# Mutating a minibinder against an archaeal ArsR regulator

Our target was an ArsR family transcriptional regulator from Archaea: MKNEVKILKALADETRIKIIQCLLEGEKCACSIVPNVNRAQPTVSQHLRILEEAGVLESRRVGTNIWYKIKSKKAKQIMEILDITKIKSKTKC

We began with this 84-residue minibinder: MSYNEFIEVIIGHLLVILFLMEDPEYSDEEVLRALQEAHADSLRMYRYYRRNARNAQEHRYVRVFRRLARLARAAIRRIRRRMA

This is the structural model for those sequences.
Amino acid sequence: MKNEVKILKALADETRIKIIQCLLEGEKCACSIVPNVNRAQPTVSQHLRILEEAGVLESRRVGTNIWYKIKSKKAKQIMEILDITKIKSKTKC
Amino acid sequence: MSYNEFIEVIIGHLLVILFLMEDPEYSDEEVLRALQEAHADSLRMYRYYRRNARNAQEHRYVRVFRRLARLARAAIRRIRRRMA
């Protein structure tokens, strides 16, 4: 129960929902996420950290960039229940 | 309702619908009661917004609360089978 509560609490924010929405189609770097979320980069970075600490996302470093993908199957299931669909991004890092 | 209020309500219902059946600290009777409450609340919110939605955000609320009511009903059927 504690892990599921952490996941649900991490999803209880409009900005974090938009971040997950961007990642539904696959792994992306932070620079690709920021334009789709309509928030300043430091704010997006804080939200990405929150999502990673809750186990929703995982990250890997590629050169000077950090790439994120959805780790939690539960988080994907919740996004489907919320009727939230992918956002297709053309922006590259 | 605001988006933050909407998310908080949904989170509460999802905890019950998706996760409470597997929590050993709760009896099947306690789970059934919680599911019935989630179902009734989801139906009430669905009916309210079906009549009163005025923008895209509120129309999404109609769809989500309808889906939650369906999921709660399915979970009620599952817990009742386990209780039999």
């Amino acid at each position: 129960m504690k892990n599921e509560v952490k996941i649900l609490k991490a999803l209880a924010d409009e900005t974090r929902i938009k971040i997950i929405q961007c990642l539904l189609e696959g792994e992306k770097c932070a620079c690709s996420i920021v334009p789709n979320v309509n928030r300043a980069q430091p704010t997006v970075s804080q939200h990405l950290r929150i999502l990673e600490e809750a186990g929703v996302l995982e990250s890997r470093r590629v050169g000077t960039n950090i790439w994120y993908k959805i780790k939690s199957k539960k988080a994907k299931q919740i996004m489907e229940i919320l009727d939230i669909t992918k956002i297709k991004s053309k922006t590259k890092c | 309702m605001s988006y933050n209020e909407f998310i908080e309500v949904i989170i509460g219902h999802l905890l019950v619908i998706l996760f409470l059946m597997e929590d050993p600290e709760y009896s099947d009777e306690e789970v059934l009661r919680a599911l019935q409450e989630a179902h009734a609340d989801s139906l009430r919110m669905y009916r309210y917004y079906r009549r009163n939605a005025r923008n895209a955000q509120e129309h999404r609320y109609v769809r989500v609360f309808r889906r939650l009511a369906r999921l709660a009903r399915a979970a009620i059927r599952r817990i009742r089978r386990r209780m039999a």

The site joined two stretches of the target, Met1 to Ile17 and Lys74 to Ile84. The binder's first helix lay across both, while its third helix met the region around target Ile81, Leu82 and Asp83. Every structure and outcome here was computed, and none was measured at the bench.

## L71S

Let's begin in the binder's third helix, where Leu71 rested against target Ile81. With L71S, the binder was predicted to grip the target worse, so we kept the parent sequence, our best design so far. The mutant could not be placed reliably, but a small, polar serine probably covered that hydrophobic patch poorly.

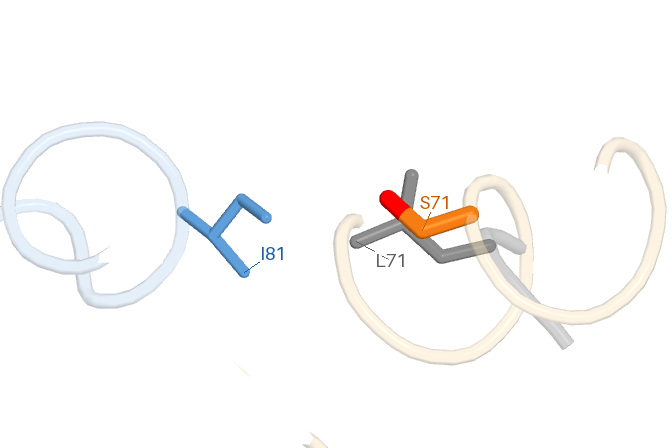
L71S is shown beside target Ile81, with the old side chain gray, the new one orange and the target blue. These views use one predicted model apiece and draw its polar contacts as dashes; a bond that most other predictions lack is treated as absent in the text.

## F19Y

This mutation added a hydroxyl to binder Phe19, a first-helix residue touching target Met1, Glu4, Leu8 and Lys74. It did essentially nothing to predicted binding and was set aside. Tyrosine kept only Met1, which binder Asp23 stopped touching, so the lost contacts may have counted for little.

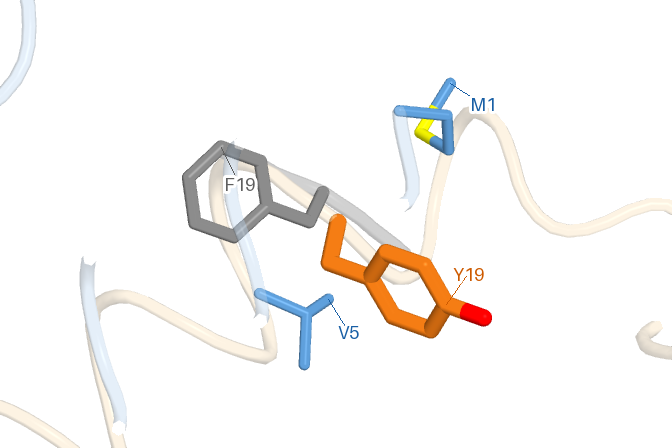
F19Y appears with target Met1 and Val5, the old binder laid onto the new pose.

## R60M+R67K

Here two third-helix arginines changed together. Binder Arg60 only grazed target Leu82 and Ile84. Arg67 hydrogen-bonded to the backbone of target Glu80 and Ile81, leaned on Ile81 and formed a salt bridge with Asp83. Adding R60M+R67K was expected to make binding no different, and the parent stayed. Met60 found no steady partner and Lys67 kept only the Ile81 packing. Perhaps those polar contacts were dispensable, though one mutation could have offset the other.

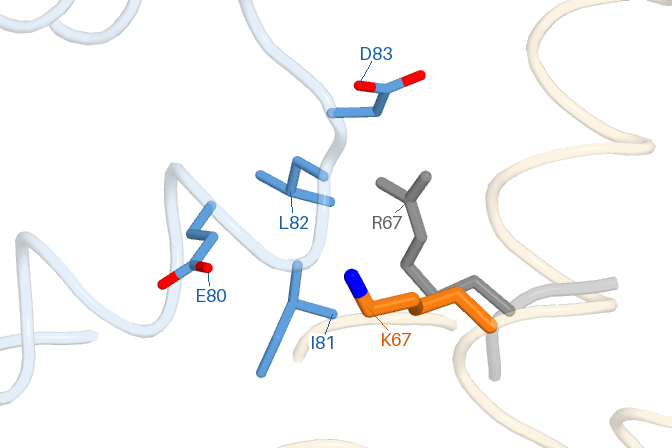
R67K is shown with target Glu80, Ile81, Leu82 and Asp83.

## L15F

Binder Leu15, in the first helix, sat against target Val5 and Leu8. With phenylalanine there, the modelled grip was about the same, so leucine remained. The ring met the same partners, suggesting room for a larger hydrophobe. Elsewhere, binder Arg60 gained packing with target Asp83, and Arg67 lost its packing with Ile81.

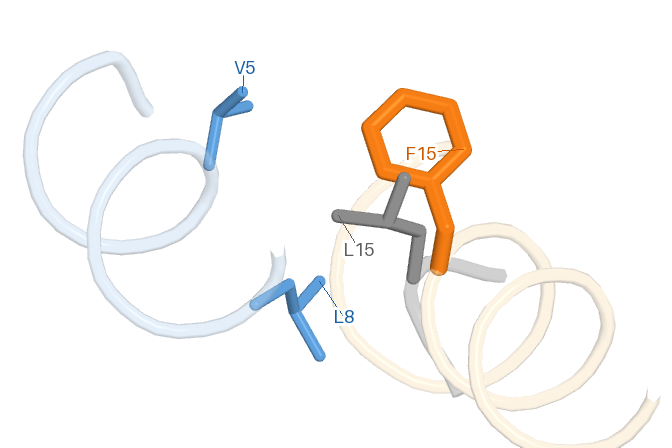
L15F appears beside target Val5 and Leu8.

## I7V+R67M

This mutant shortened first-helix Ile7, which touched target Ala12, and replaced binder Arg67, with its polar links to target Glu80, Ile81 and Asp83. The pair reduced predicted binding and was dropped. No dependable pose emerged, and we could not separate the loss of bulk from the loss of charge.

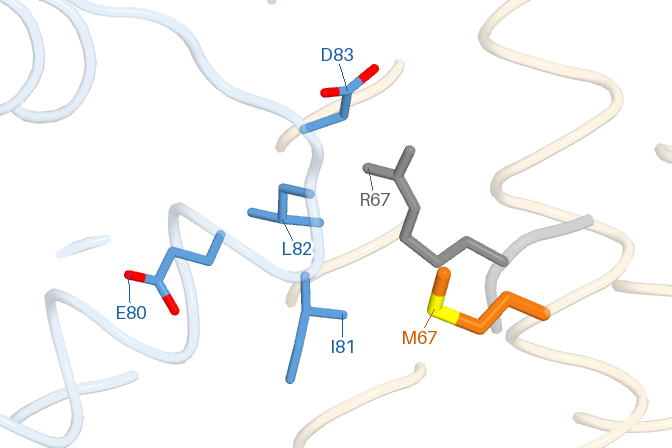
R67M is shown with target Glu80, Ile81, Leu82 and Asp83.

## R60E

What about reversing the charge of binder Arg60, at the fringe of target Leu82 and Ile84? Adding R60E made computed binding no different, and we kept arginine. The pose was uncertain, so this only hinted that charge mattered little here.

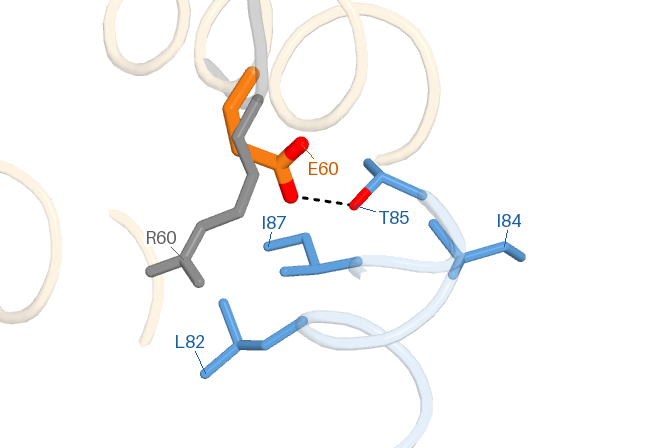
R60E appears with target Leu82, Ile84, Thr85 and Ile87.

## N4Q

Binder Asn4, early in the first helix, had no consistent contact with the target. With N4Q, the binder was predicted to grip better, and this mutant became the parent sequence. Gln4 hydrogen-bonded to the backbone of target Ala12 and Glu14, probably because an extra methylene brought its amide within reach. Binder Ile7 and Arg60 also picked up target Glu14 and Asp83, respectively, while Phe19 and Asp23 let go of target Met1.

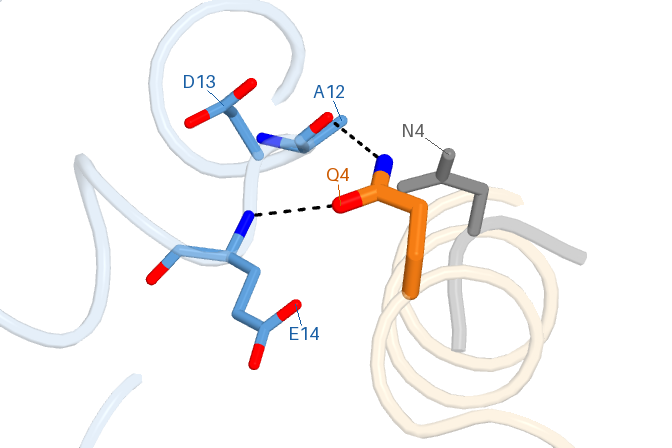
N4Q is shown beside target Ala12, Asp13 and Glu14.

## Q4K

Lysine then replaced that glutamine, the partner of the target backbone at Ala12 and Glu14. Predicted binding fell sharply, so Gln4 stayed. We had no trustworthy pose to inspect, but a positive charge apparently could not substitute for the amide, even near acidic residues. Remember that an amide both donates and accepts hydrogen bonds, whereas lysine only donates.

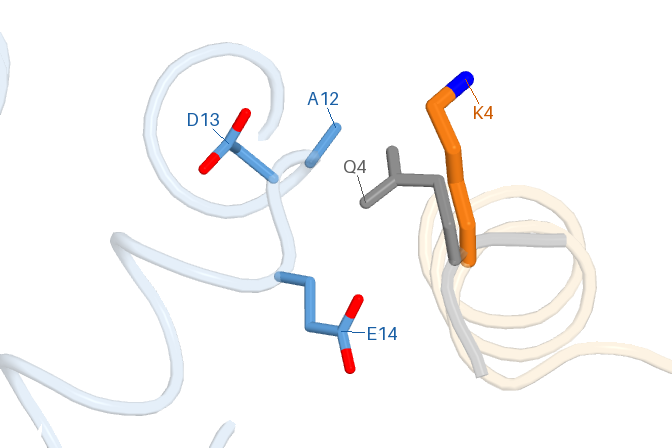
Q4K appears with target Ala12, Asp13 and Glu14.

## R60H

In this parent, binder Arg60 lay against target Asp83 and hydrogen-bonded to its backbone. Adding R60H was expected to make binding much tighter, and we carried it forward. His60 kept those contacts and also bonded to the backbone of target Leu82, although binder Ile7 lost target Glu14. A compact ring may have presented its polar group more steadily than a flexible arginine.

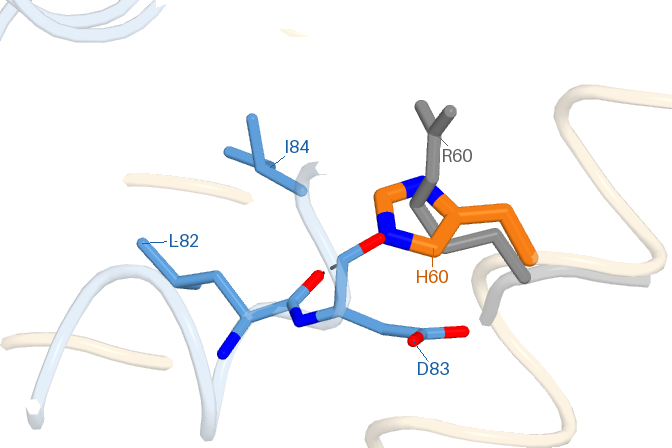
R60H is shown with target Leu82, Asp83 and Ile84.

## Y3Q

Back in the first helix, binder Tyr3 leaned on target Glu14. With Y3Q, the modelled grip was worse, and tyrosine stayed. Gln3 still touched Glu14, and binder Ile7 regained it, so the contacts did not explain the decline. Possibly the broad ring offered a better packing surface.

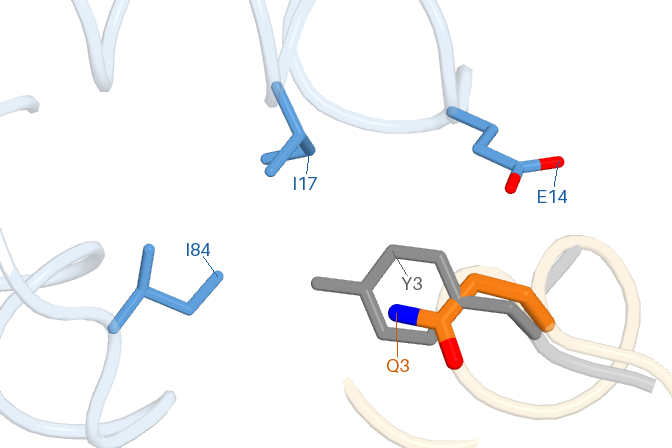
Y3Q appears with target Glu14, Ile17 and Ile84.

## E22D

At the other end of that helix, binder Glu22 just brushed target Met1. Shortening it to aspartate did essentially nothing to predicted binding, leaving the parent unchanged. Asp22 kept the charge and the marginal contact, as would suit a peripheral position.

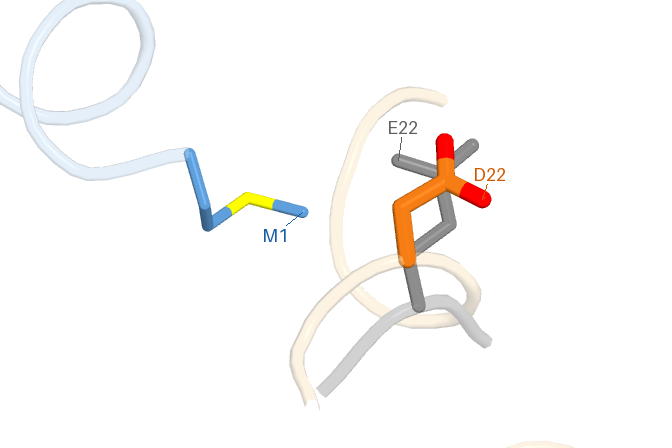
E22D is shown near target Met1.

## F19R

Binder Phe19 now rested on target Glu4 and Leu8. Adding F19R made computed binding no different, and phenylalanine was retained. Arg19 touched target Glu4 and Val5, so its long side chain may have traded one patch of packing for another.

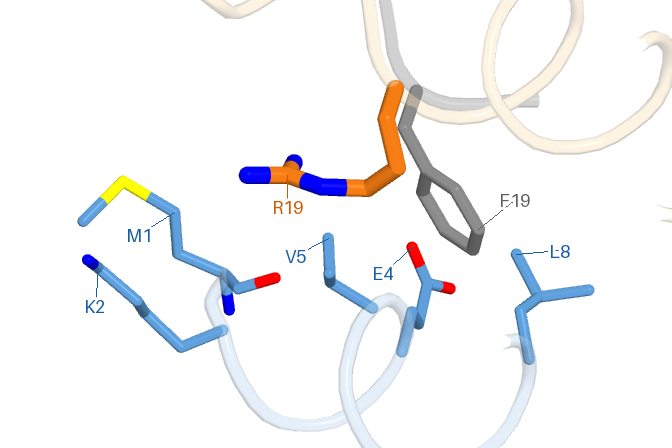
F19R appears with target Met1, Lys2, Glu4, Val5 and Leu8.

## I7L+I11M

These mutations sat a turn apart on the binder's first helix, where Ile7 touched target Ala12 and Ile17, and Ile11 touched target Leu8 and Ala12. With both, the binder was predicted to grip far better, giving us a new parent sequence.

The old partners remained, while Leu7 added target Asp13 and Glu14, and Met11 added target Leu11 and Ile78. Binder Phe6, Leu14 and Leu15 also reached target Leu82, Ile78 and Met1, respectively. Isoleucine branches close to the backbone, so its replacements plausibly reached farther over this surface. Neither mutation was tested alone, and the credit belonged to the pair.

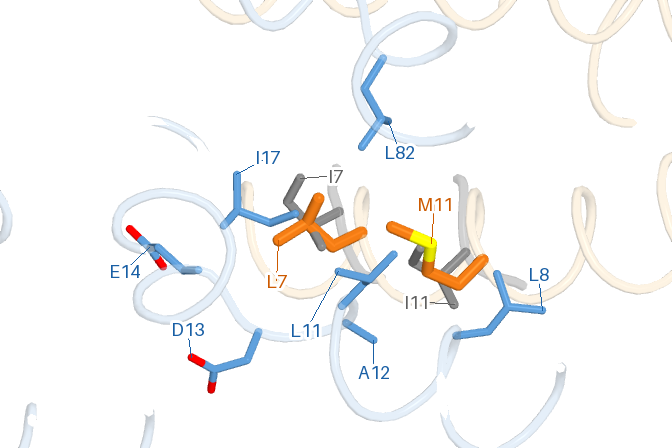
I7L+I11M is shown with target Leu8, Leu11, Ala12, Asp13, Glu14, Ile17 and Leu82.

## L7H

Histidine next replaced binder Leu7, which spanned target Ala12, Asp13, Glu14 and Ile17. This greatly reduced predicted binding, so we kept leucine. His7 held only Ile17, and binder Phe6 lost target Leu82. A flat, polar ring probably fitted poorly where leucine had nestled.

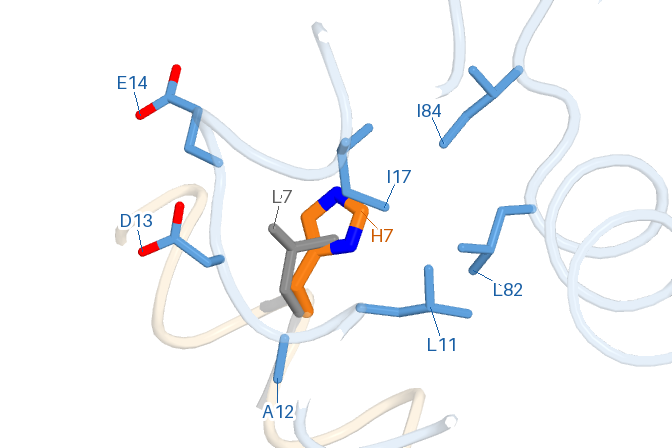
L7H appears among target residues including Ala12, Asp13, Glu14 and Ile17.

## I10S

Binder Ile10, also in the first helix, lay against target Leu82. Adding I10S was expected to leave binding about the same, and it was not kept. Serine still touched Leu82, as binder Met11 and Leu14 now did, while Phe6 lost it. Those neighbours may have compensated for the missing bulk.

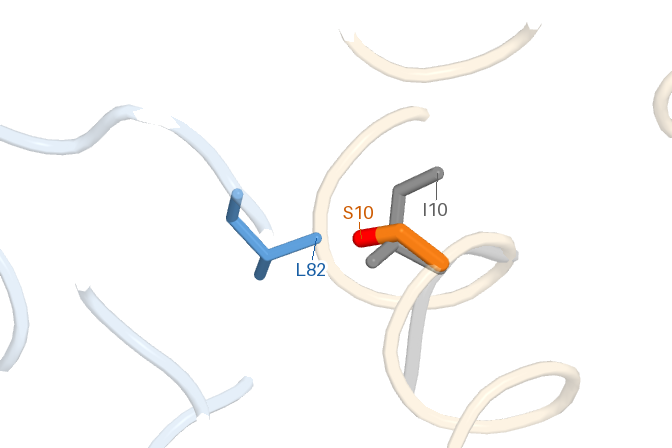
I10S is shown beside target Leu82.

## F19H

In this parent, binder Phe19 contacted target Glu4, Leu8 and Lys74. With F19H, the computed grip was worse, and the parent stood. Histidine exchanged Leu8 for Met1, while binder Phe6 and Leu18 lost target Leu82 and Ile81, respectively. Arginine had given up Leu8 without penalty, so that loss alone was an unlikely explanation.

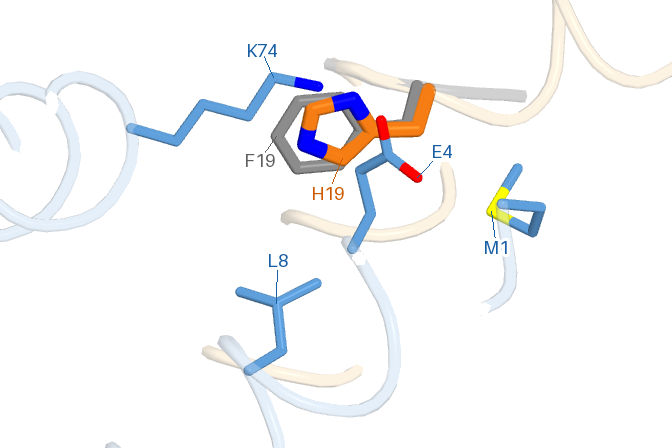
F19H appears with target Met1, Glu4, Leu8 and Lys74.

## H60Y

Binder His60 was now hydrogen-bonded to the backbone of target Leu82. Swapping in tyrosine did essentially nothing to predicted binding, so histidine stayed. Tyr60 preserved that bond and added packing against Leu82, suggesting that either polar ring could serve. Among other shifts, binder Phe6 and Ile10 lost Leu82, and Arg67 traded its bond to target Glu80 for a salt bridge with Asp83.

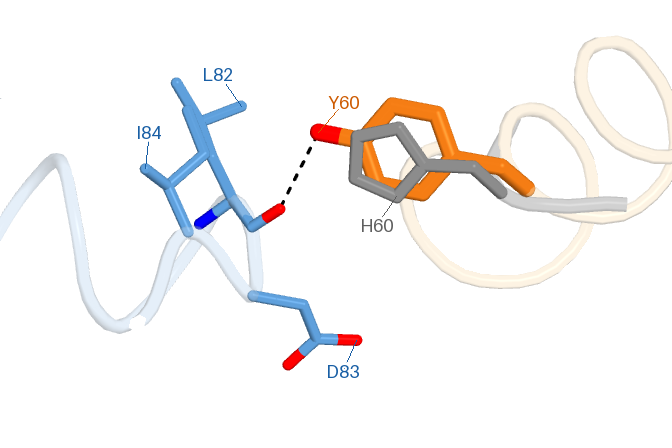
H60Y is shown with target Leu82, Asp83 and Ile84.

## F19Y in a different parent

Tyrosine again replaced binder Phe19, this time against target Glu4, Leu8 and Lys74. The mutation made modelled binding no different and was left out. Tyr19 kept those partners and added target Met1, while binder Leu18 lost target Ile81, perhaps an even exchange.

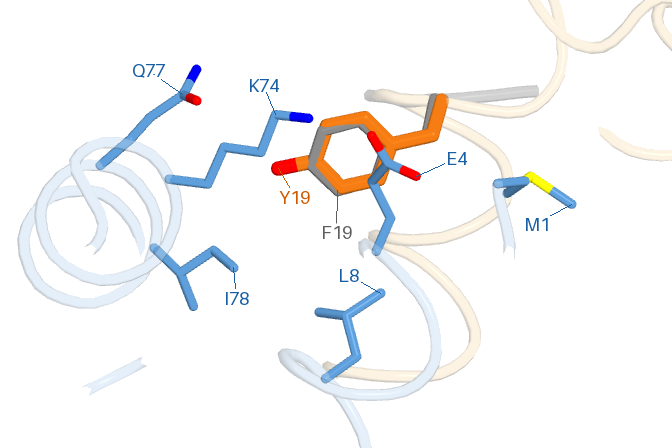
F19Y appears with target Met1, Glu4, Leu8, Lys74, Gln77 and Ile78.

## The resulting design and the target's preferences

The best design carried N4Q+I7L+I11M+R60H and was predicted, with a confident interface, to bind far better than the start: MSYQEFLEVIMGHLLVILFLMEDPEYSDEEVLRALQEAHADSLRMYRYYRRNARNAQEHHYVRVFRRLARLARAAIRRIRRRMA

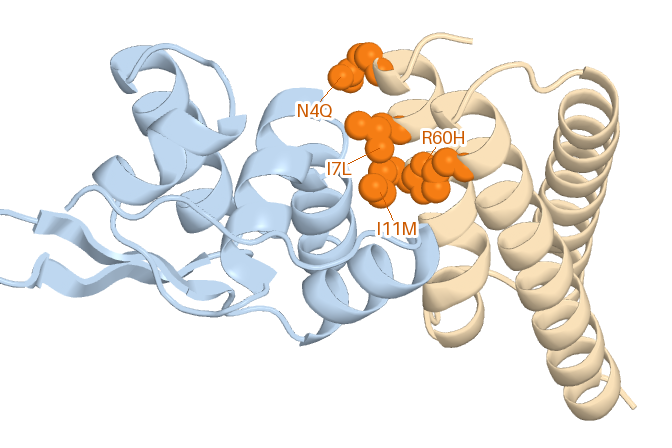
The whole final complex shows the target in pale blue and the binder in pale orange, with side chains that differ from the start as orange spheres.

So what did this target want? The predictions favored a hydrophobic face on the binder's first helix, with Leu7 and Met11 together covering the surface around target Leu8, Ala12, Ile17 and Ile78. They also favored an aromatic Tyr3 against target Glu14 and a hydrophobic Leu71 against target Ile81.

Around that core, they favored hydrogen bonds to exposed target backbone: glutamine at binder position 4 for Ala12 and Glu14, and histidine or tyrosine at position 60 for Leu82. Binder positions 10, 15 and 22 tolerated the one substitution each received, and position 19 accepted tyrosine or arginine.

The changes to avoid, by these predictions, were above all lysine at binder position 4 and histidine at 7, followed by glutamine at 3, histidine at 19, serine at 71 and the combination I7V+R67M.